The target, a ParE-like toxin domain protein from a type II bacterial toxin-antitoxin system, poses a mixed chemical problem. Its site spans strands and helices where hydrophobic side chains lie among both positive and negative charges, so a binder must cover greasy surface while compensating polar groups for the water they lose.

Target sequence: MRLLVTPTFARAVKKLHPRQKVELDEAVRIIAQDPGIGEAKVGDLAGVQVYKLRMANQLCLVAYRVMDADTVKLLMVGPHENFYRDLKRAES

Starting antibody Fv: VH: QVQLVQSGAEVKKPGSSVKVSCKASGYDDYFYEYSWVRQAPGQGLEWIGGIIALFGLTNYNAKFQGRVTITVDKSTTTAYMELSSLRSEDTAVYFCARSAYIDDDDQDIVWGQGTTVTVSS VL: DIQMTQSPSSLSASVGDRVTITCKASQSVSNYLAWYQQKPGKAPKFLIYAASNLASGVPDRFSGSGSGTDFTLTISSLQPEDFATYFCQQRRKKPWTFGQGTKLEIK

The two are predicted to dock like this:
């Protein structure tokens, strides 16, 4: 599995506490093993998948694209509140 | 400009192990993948394996599976490759290479200077 | 594993010549192809990423083209410092395999 990240995702990860990074690492391993696990989005976000996790006991989302059979691109990570608004803005 | 500085040359006996280090000079973030590539005398380049630093996720060429271990120490920005059960055909220059996995391309690939490993009786 | 085959294995040319080296993949690698230059006793030097983009600091006499299985590295006007061995590498699927190399020699 080839793994890519956006600058948006990279900036968000830099702000995470070490424990949150460990929780994110586990979510990324799950996505890499089964890229179809996320909820497929439609409309303006067609082609985007979203995976739910808890980081520091807060509901968070990871948005990603399955670029091909061997490549996943991580788009954004953060709290559920305003996530889709911010994602649409980052992906425009 | 980031440089990758590798540990010095090694002379090893068959059946032993070698551990080569690769230190990134300057700031190195979690968003890099470190690869190890070797080149036997007069031969081409062979990808051994790599590690995605952020996730600790390793991939090994099947040829080396079971004999190679790749690790990273995030606190010192140093990657390591350990190759065990050495044979004479493992005599080669071992390179580390670092690539970014930000924004869909591998546009920032940097190589270490290489570490000569000689396996002889 | 994806096999990468370069042609030619060696090439003699003069300063000022246009040189073309090809690389063929055993299956599609999309544009996930890199080119490297290596001089004797040195580490490979990164030249081209994503099949056609020049790495930072690479002279514009180097260019890459192709997609899928067939790729080309071109040197438009050969300089004395360009005599080296050139490798392609696919980066689509691990293991990230290399071509066998093309040695470019001075005529």
């Amino acid at each position: 599995m080839r793994l890519l990240v956006t600058p948006t995702f990279a900036r968000a990860v830099k702000k995470l506490h070490p424990r949150q990074k460990v929780e994110l690492d586990e979510a990324v391993r799950i996505i890499a093993q089964d890229p179809g696990i996320g909820e497929a989005k439609v409309g303006d976000l067609a082609g985007v998948q979203v995976y739910k996790l808890r980081m520091a006991n807060q509901l968070c989302l990871v948005a990603y694209r399955v670029m091909d059979a061997d490549t996943v691109k991580l788009l954004m990570v953060g709290p559920h509140e305003n996530f889709y608004r911010d994602l649409k803005r980052a992906e425009s | 400009q980031v440089q990758l500085v590798q540990s010095g040359a090694e002379v090893k006996k068959p059946g032993s192990s070698v551990k080569v280090s690769c230190k990134a000079s300057g700031y190195d973030d979690y968003f890099y993948e470190y690869s190890w590539v070797r080149q036997a005398p007069g031969q081409g380049l062979e990808w051994i394996g790599g590690i995605i630093a952020l996730f600790g996720l390793t991939n090994y060429n099947a040829k080396f599976q079971g004999r190679v271990t790749i690790t990273v120490d995030k606190s010192t920005t140093t990657a390591y490759m350990e190759l065990s059960s050495l044979r004479s055909e493992d005599t080669a220059v071992y390179f580390c290479a670092r690539s970014a996995y930000i924004d869909d391309d591998d546009q920032d690939i940097v190589w270490g200077q290489g570490t000569t490993v000689t396996v002889s009786s | 594993d994806i096999q990468m085959t370069q042609s030619p294995s060696s090439l003699s040319a003069s300063v000022g010549d246009r040189v073309t080296i090809t690389c063929k993949a055993s299956q599609s690698v999309s544009n996930y192809l890199a080119w490297y230059q290596q001089k004797p006793g040195k580490a490979p030097k990164f030249l081209i990423y994503a099949a056609s983009n020049l790495a930072s600091g690479v002279p514009d006499r180097f260019s890459g083209s192709g997609s899928g299985t067939d790729f080309t590295l071109t040197i438009s006007s050969l300089q004395p410092e360009d005599f080296a061995t050139y490798f392609c590498q696919q980066r689509r699927k691990k293991p990230w395999t290399f071509g066998q190399g093309t040695k470019l020699e001075i005529k």

Binder residues carry H: for the heavy chain or L: for the light chain, and target residues have no prefix. Numbering runs sequentially along each chain and follows no antibody scheme. All structures and binding outcomes here are computed, not measured.

## Mutant 1

Problem: The mutation is R to S at position L:91 in CDR-L3, where the backbone hydrogen-bonds to R2. Would it hurt the starting design's grip?

Solution: No, predicted binding holds steady, and the starting design stays. Serine keeps the hydrogen bond, which apparently does not need the long side chain. H:D106 loses its salt bridge to R2, while H:D103 gains contact with L4 and K73.

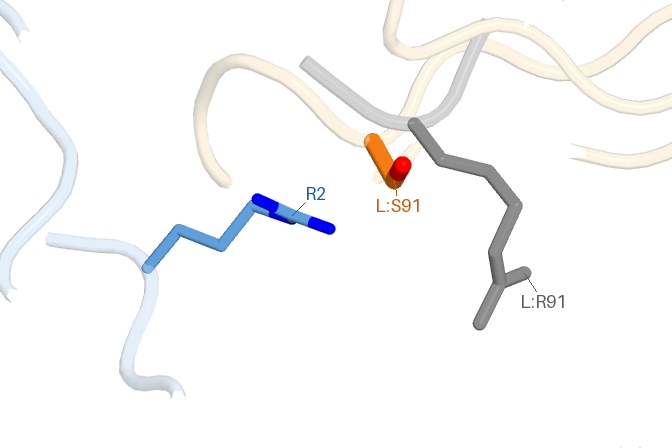
R to S at position L:91 beside R2, with the old side chain gray, the new one orange and target residues blue. Throughout, dashed lines are the polar contacts of just the one model drawn; a bond that most other predictions lack is treated as absent in the text.

## Mutant 2

Problem: H:D29 in CDR-H1 has no stable contact with the target. Does D to Y at position H:29 make the binder stickier?

Solution: No, it is predicted to be less sticky and is dropped. The tyrosine cannot be placed reliably, so contacts offer no explanation.

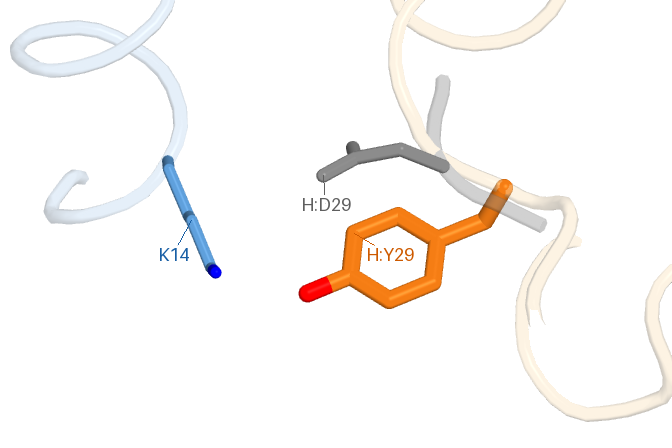
D to Y at position H:29, shown with K14.

## Mutant 3

Problem: This mutant combines Y to L at position H:101 in CDR-H3 with W to Y at position L:96 in CDR-L3. H:Y101 lies against L4 and V5 and pairs backbones with V5, while L:W96 has no lasting contact. Is binding affected?

Solution: It seems so: predicted binding improves, making this the best design so far. H:L101 keeps the backbone hydrogen bond but loses the packing, and L:Y96 grazes R2. These contacts do not explain the gain, and neither mutation can claim it alone.

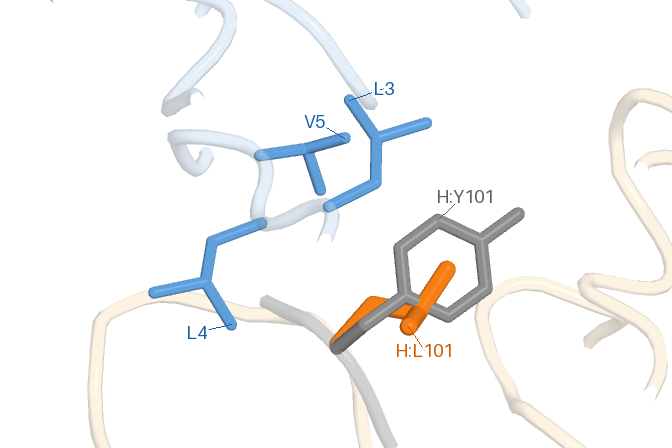
Y to L at position H:101, shown with L3, L4 and V5.

## Mutant 4

Problem: H:F31 in CDR-H1 rests on A10 and K14, and H:I52 in CDR-H2 on L3. Do F to R at position H:31 and I to H at position H:52 give a better binder than the best design so far?

Solution: No, a poorer one is predicted, and both are dropped. Histidine still touches L3 and hydrogen-bonds to its backbone, but arginine finds no stable partner and H:F55 leaves L3. Lost hydrophobic contact is a plausible cause, though the two effects cannot be separated.

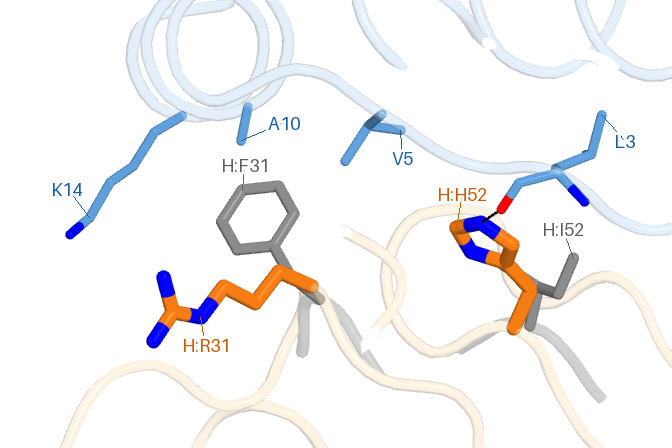
F to R at position H:31 and I to H at position H:52, with L3, V5, A10 and K14.

## Mutant 5

Problem: H:D106 in CDR-H3 now makes no persistent target contact. Would D to G at position H:106 hurt the binder's grip?

Solution: No, the modelled grip improves, and the mutation is kept. Glycine makes no stable contact either, but H:D105 forms a salt bridge with R2, L:Y96 settles against R2, and L:R92 against D68. Removing a neighbouring charge and freeing the backbone may let the loop present H:D105 better.

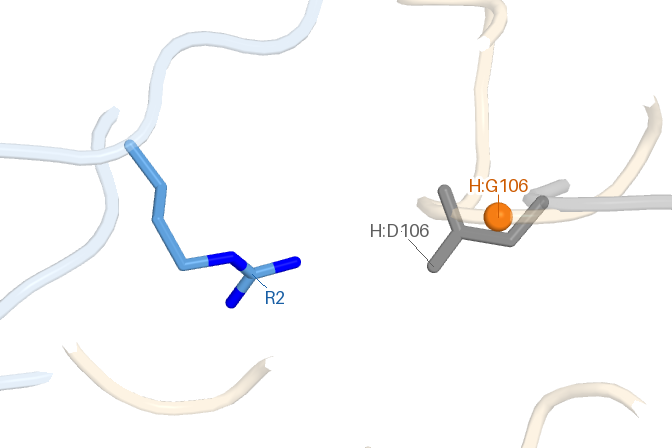
D to G at position H:106, shown with R2.

## Mutant 6

Problem: H:D104 in CDR-H3 brushes L4, and L:K94 in CDR-L3 brushes M1. Decide whether D to E at position H:104, together with K to L at position L:94, affects binding.

Solution: It seems to: predicted binding weakens, and neither is kept. Glutamate holds no contact, and leucine only skims M1 and R2. H:F31 gains V5 and F9, but H:L54 loses V13 and K21, suggesting a shifted pose that cannot be assigned to either mutation.

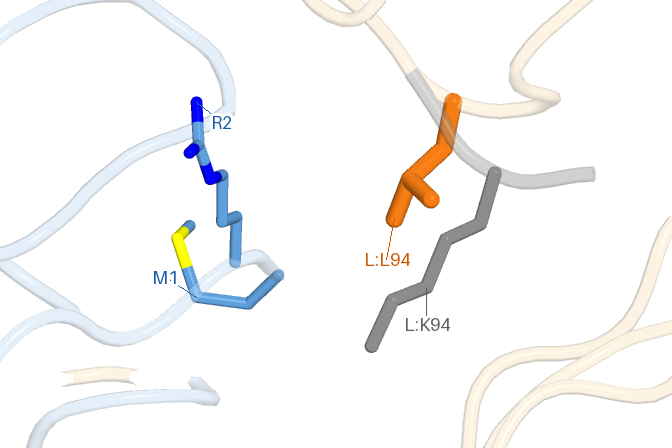
K to L at position L:94, shown with M1 and R2.

## Mutant 7

Problem: H:L54 in CDR-H2 contacts V13 and K21, with a backbone hydrogen bond to K21, and H:D104 grazes L4. Do L to A at position H:54 and D to E at position H:104 give a better binder?

Solution: Yes, it is predicted to be better, and both carry forward. Alanine keeps the hydrogen bond, glutamate still grazes L4, and H:F31 gains V5. The smaller side chain may let the neighbouring loop settle closer, although neither mutation is tested alone.

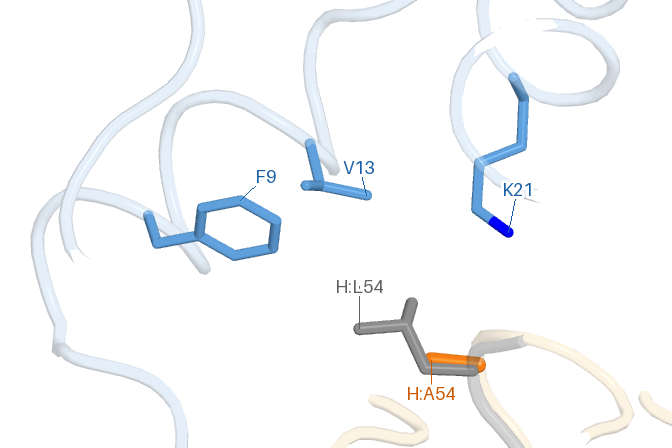
L to A at position H:54, shown with F9, V13 and K21.

## Mutant 8

Problem: H:D103 in CDR-H3 pairs backbones with V5, touches P7, and holds K73 through a salt bridge and a backbone hydrogen bond. Would D to W at position H:103 hurt the grip?

Solution: Yes, predicted binding weakens greatly, and aspartate stays. Tryptophan keeps the V5 bond and lies against L4 and K73, but both polar links to K73 disappear, as does the bond from L:R91 to R2. Added bulk apparently cannot replace the charge pair.

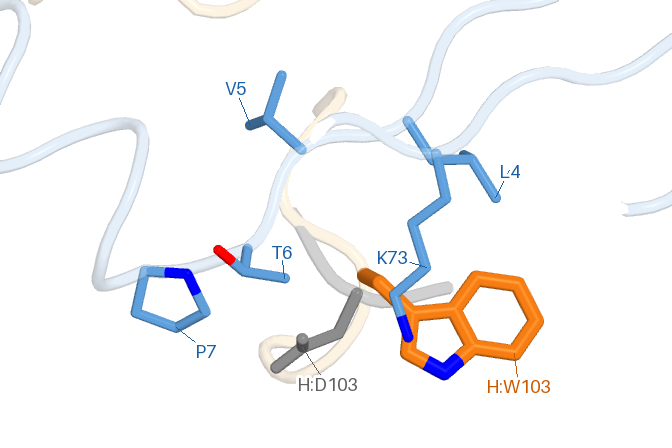
D to W at position H:103, shown with L4, V5, P7 and K73.

## Mutant 9

Problem: H:T58 in CDR-H2 has no regular target partner, and H:I102 in CDR-H3 sits on P7. Do T to P at position H:58 and I to L at position H:102 make the binder stickier?

Solution: No, it is computed to be less sticky, and the pair is discarded. Leucine touches V5 and P7, while proline makes no stable contact. H:D103 loses its P7 contact and its backbone bond to K73, which may account for the decline.

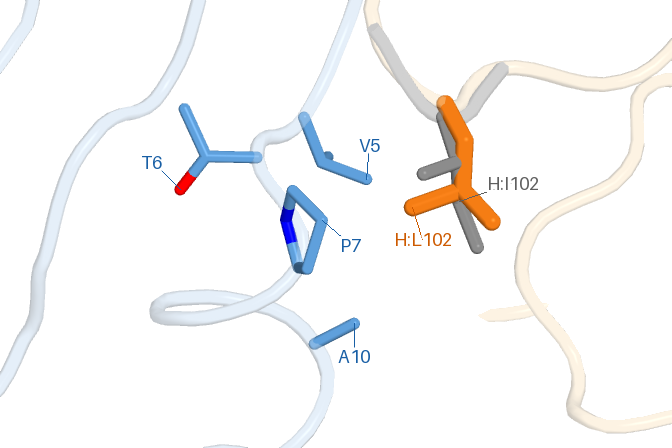
I to L at position H:102, shown with V5, T6, P7 and A10.

## Mutant 10

Problem: Now take I to L at position H:102 alone, again replacing the isoleucine on P7. Does it affect binding?

Solution: It does not appear to in the prediction, so isoleucine stays. Leucine reaches V5, T6 and P7 without a clear benefit. This points to the proline, alone or in combination, as the trouble in mutant 9, perhaps because it constrains the backbone.

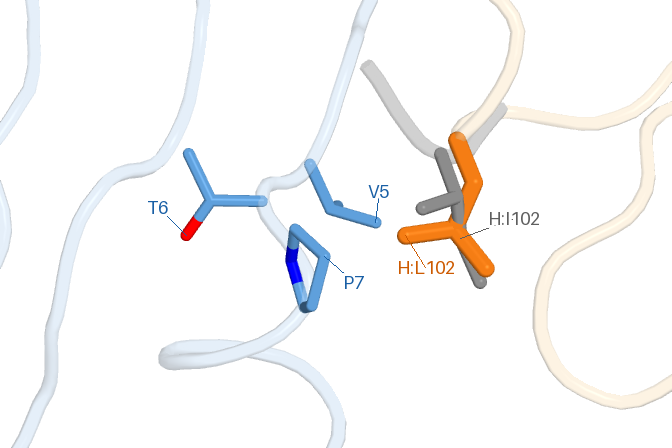
I to L at position H:102, shown with V5, T6 and P7.

## Mutant 11

Problem: H:D103 engages V5, P7 and K73, while L:K94 lightly touches M1 and R2. Do D to S at position H:103 and K to L at position L:94 give a better binder?

Solution: No, a far poorer one is predicted, and both are dropped. Serine holds none of aspartate's contacts, and L:R92 loses its packing with D68 and salt bridge to D70. H:E104 takes up K73 without rescuing the design. Alongside mutant 8, this suggests that losing aspartate is costly, though L:L94 may contribute.

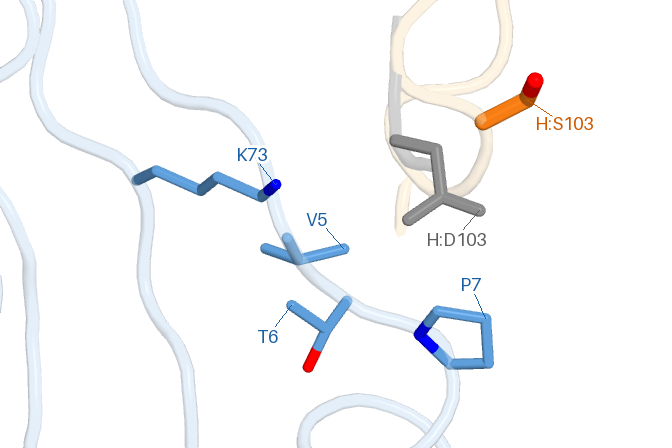
D to S at position H:103, shown with V5, T6, P7 and K73.

## Mutant 12

Problem: H:F55 in CDR-H2 nestles among L3, F9, V28 and L74, and its backbone hydrogen-bonds to R29. Would F to L at position H:55 hurt the grip?

Solution: Yes, binding is expected to weaken, so phenylalanine stays. Leucine reaches only D25 and V28. Although hydrophobic, it is probably too small to fill this pocket as the ring does.

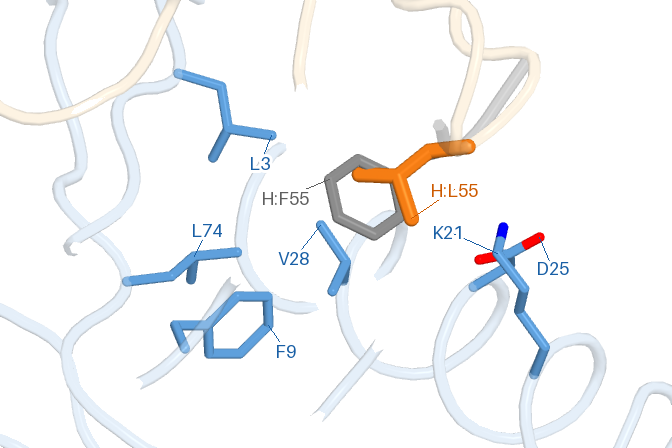
F to L at position H:55, shown with L3, F9, D25, V28 and L74.

## Mutant 13

Problem: H:I102 touches P7, and the L:R91 backbone bonds to R2. Do I to L at position H:102 and R to G at position L:91 make the binder stickier?

Solution: No, it is modelled as less sticky and is set aside. Leucine touches V5, glycine scarcely meets R2, and H:D103 and L:R92 each lose a polar link. Since this leucine alone is tolerated, as is serine at L:91 in the starting design, glycine's flexibility may be loosening the light-chain loop.

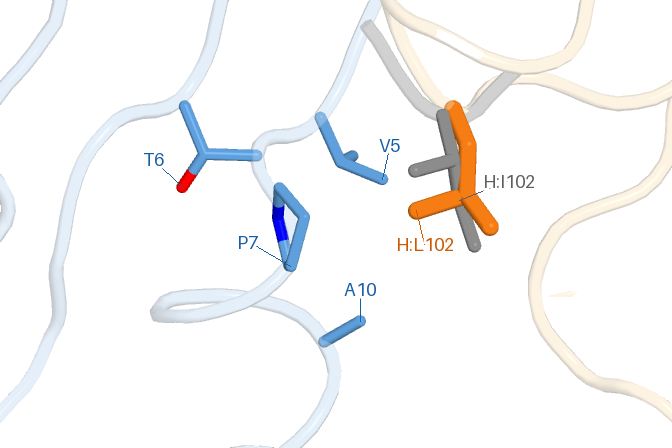
I to L at position H:102, shown with V5, T6, P7 and A10.

## Mutant 14

Problem: H:L101 holds the target only through its backbone bond with V5. Decide whether L to I at position H:101 affects binding.

Solution: It seems to: predicted binding improves, and isoleucine is kept. It retains the bond and restores the packing against L4 and V5 seen with the original tyrosine. Its beta-branched side chain favors an extended backbone, which probably suits pairing with a target strand.

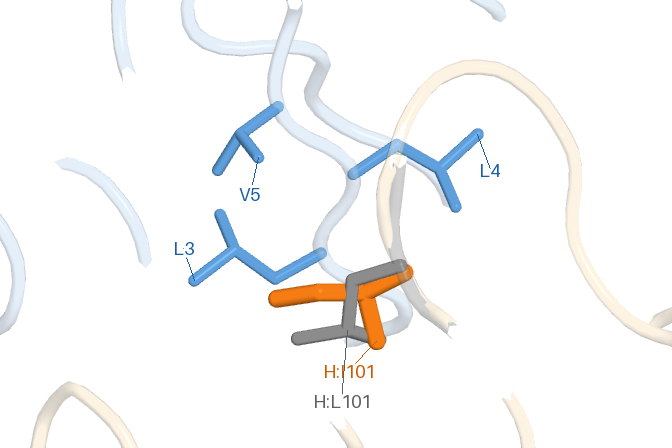
L to I at position H:101, shown with L3, L4 and V5.

## Mutant 15

Problem: L:K93 in CDR-L3 leans on D70. Does K to S at position L:93 give a better binder than the best design so far?

Solution: No, they are predicted to be on par, and lysine stays. Serine makes only glancing contact with R2 and D70, suggesting that the lysine contributes little.

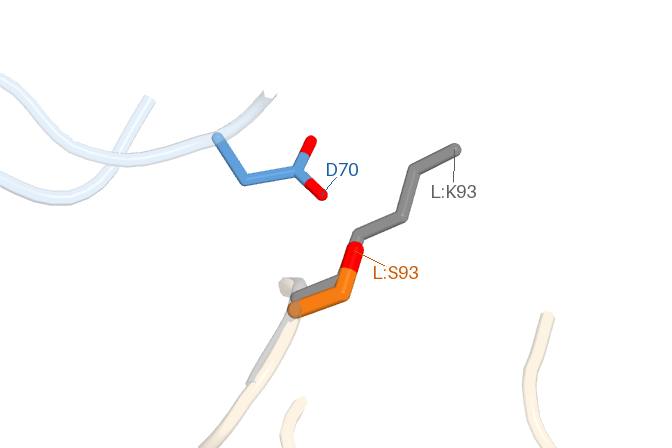
K to S at position L:93, shown with D70.

## What the target wants

The best design overall is mutant 14, predicted to bind far better than the start. It carries H:A54, H:I101, H:E104, H:G106 and L:Y96.

Final sequence: VH: QVQLVQSGAEVKKPGSSVKVSCKASGYDDYFYEYSWVRQAPGQGLEWIGGIIAAFGLTNYNAKFQGRVTITVDKSTTTAYMELSSLRSEDTAVYFCARSAIIDEDGQDIVWGQGTTVTVSS VL: DIQMTQSPSSLSASVGDRVTITCKASQSVSNYLAWYQQKPGKAPKFLIYAASNLASGVPDRFSGSGSGTDFTLTISSLQPEDFATYFCQQRRKKPYTFGQGTKLEIK

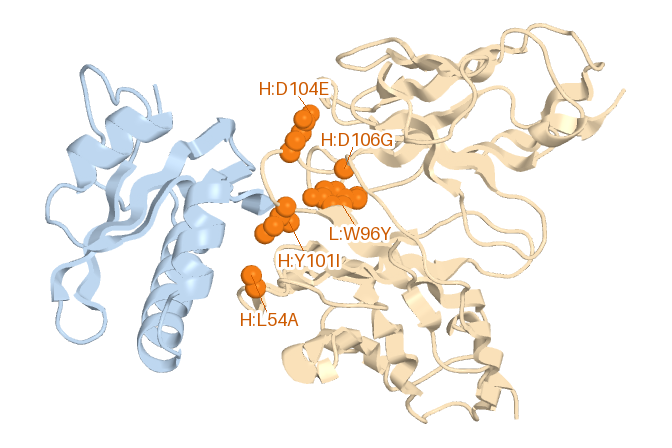
The whole final complex, with the target pale blue, the binder pale orange and side chains that differ from the start as orange spheres.

The predictions favor a CDR-H3 that pairs with the target's strand at V5 through the backbones of H:101 and H:103. They prefer isoleucine at H:101, accept isoleucine or leucine at H:102, and strongly favor aspartate at H:103, facing K73. Aromatic rings suit the hydrophobic surface, with H:F55 among L3, V5, F9, V28 and L74, and H:F31 against V5, A10, V13 and K14. Nearby, H:I52 covers L3, and alanine suffices at H:54.

Around this core, the modelled interface pairs opposite charges: H:D105 with R2, H:D29 with K14, and L:R92 with D68 and D70. L:Y32 and L:Y96 also contact R2, and glycine is favored over aspartate at H:106.

The predictions argue against replacing H:D103, shrinking H:F55 or putting tyrosine at H:29. Less certainly, because they come from paired mutations, they also discourage proline at H:58, glycine at L:91, leucine at L:94, and arginine at H:31 combined with histidine at H:52.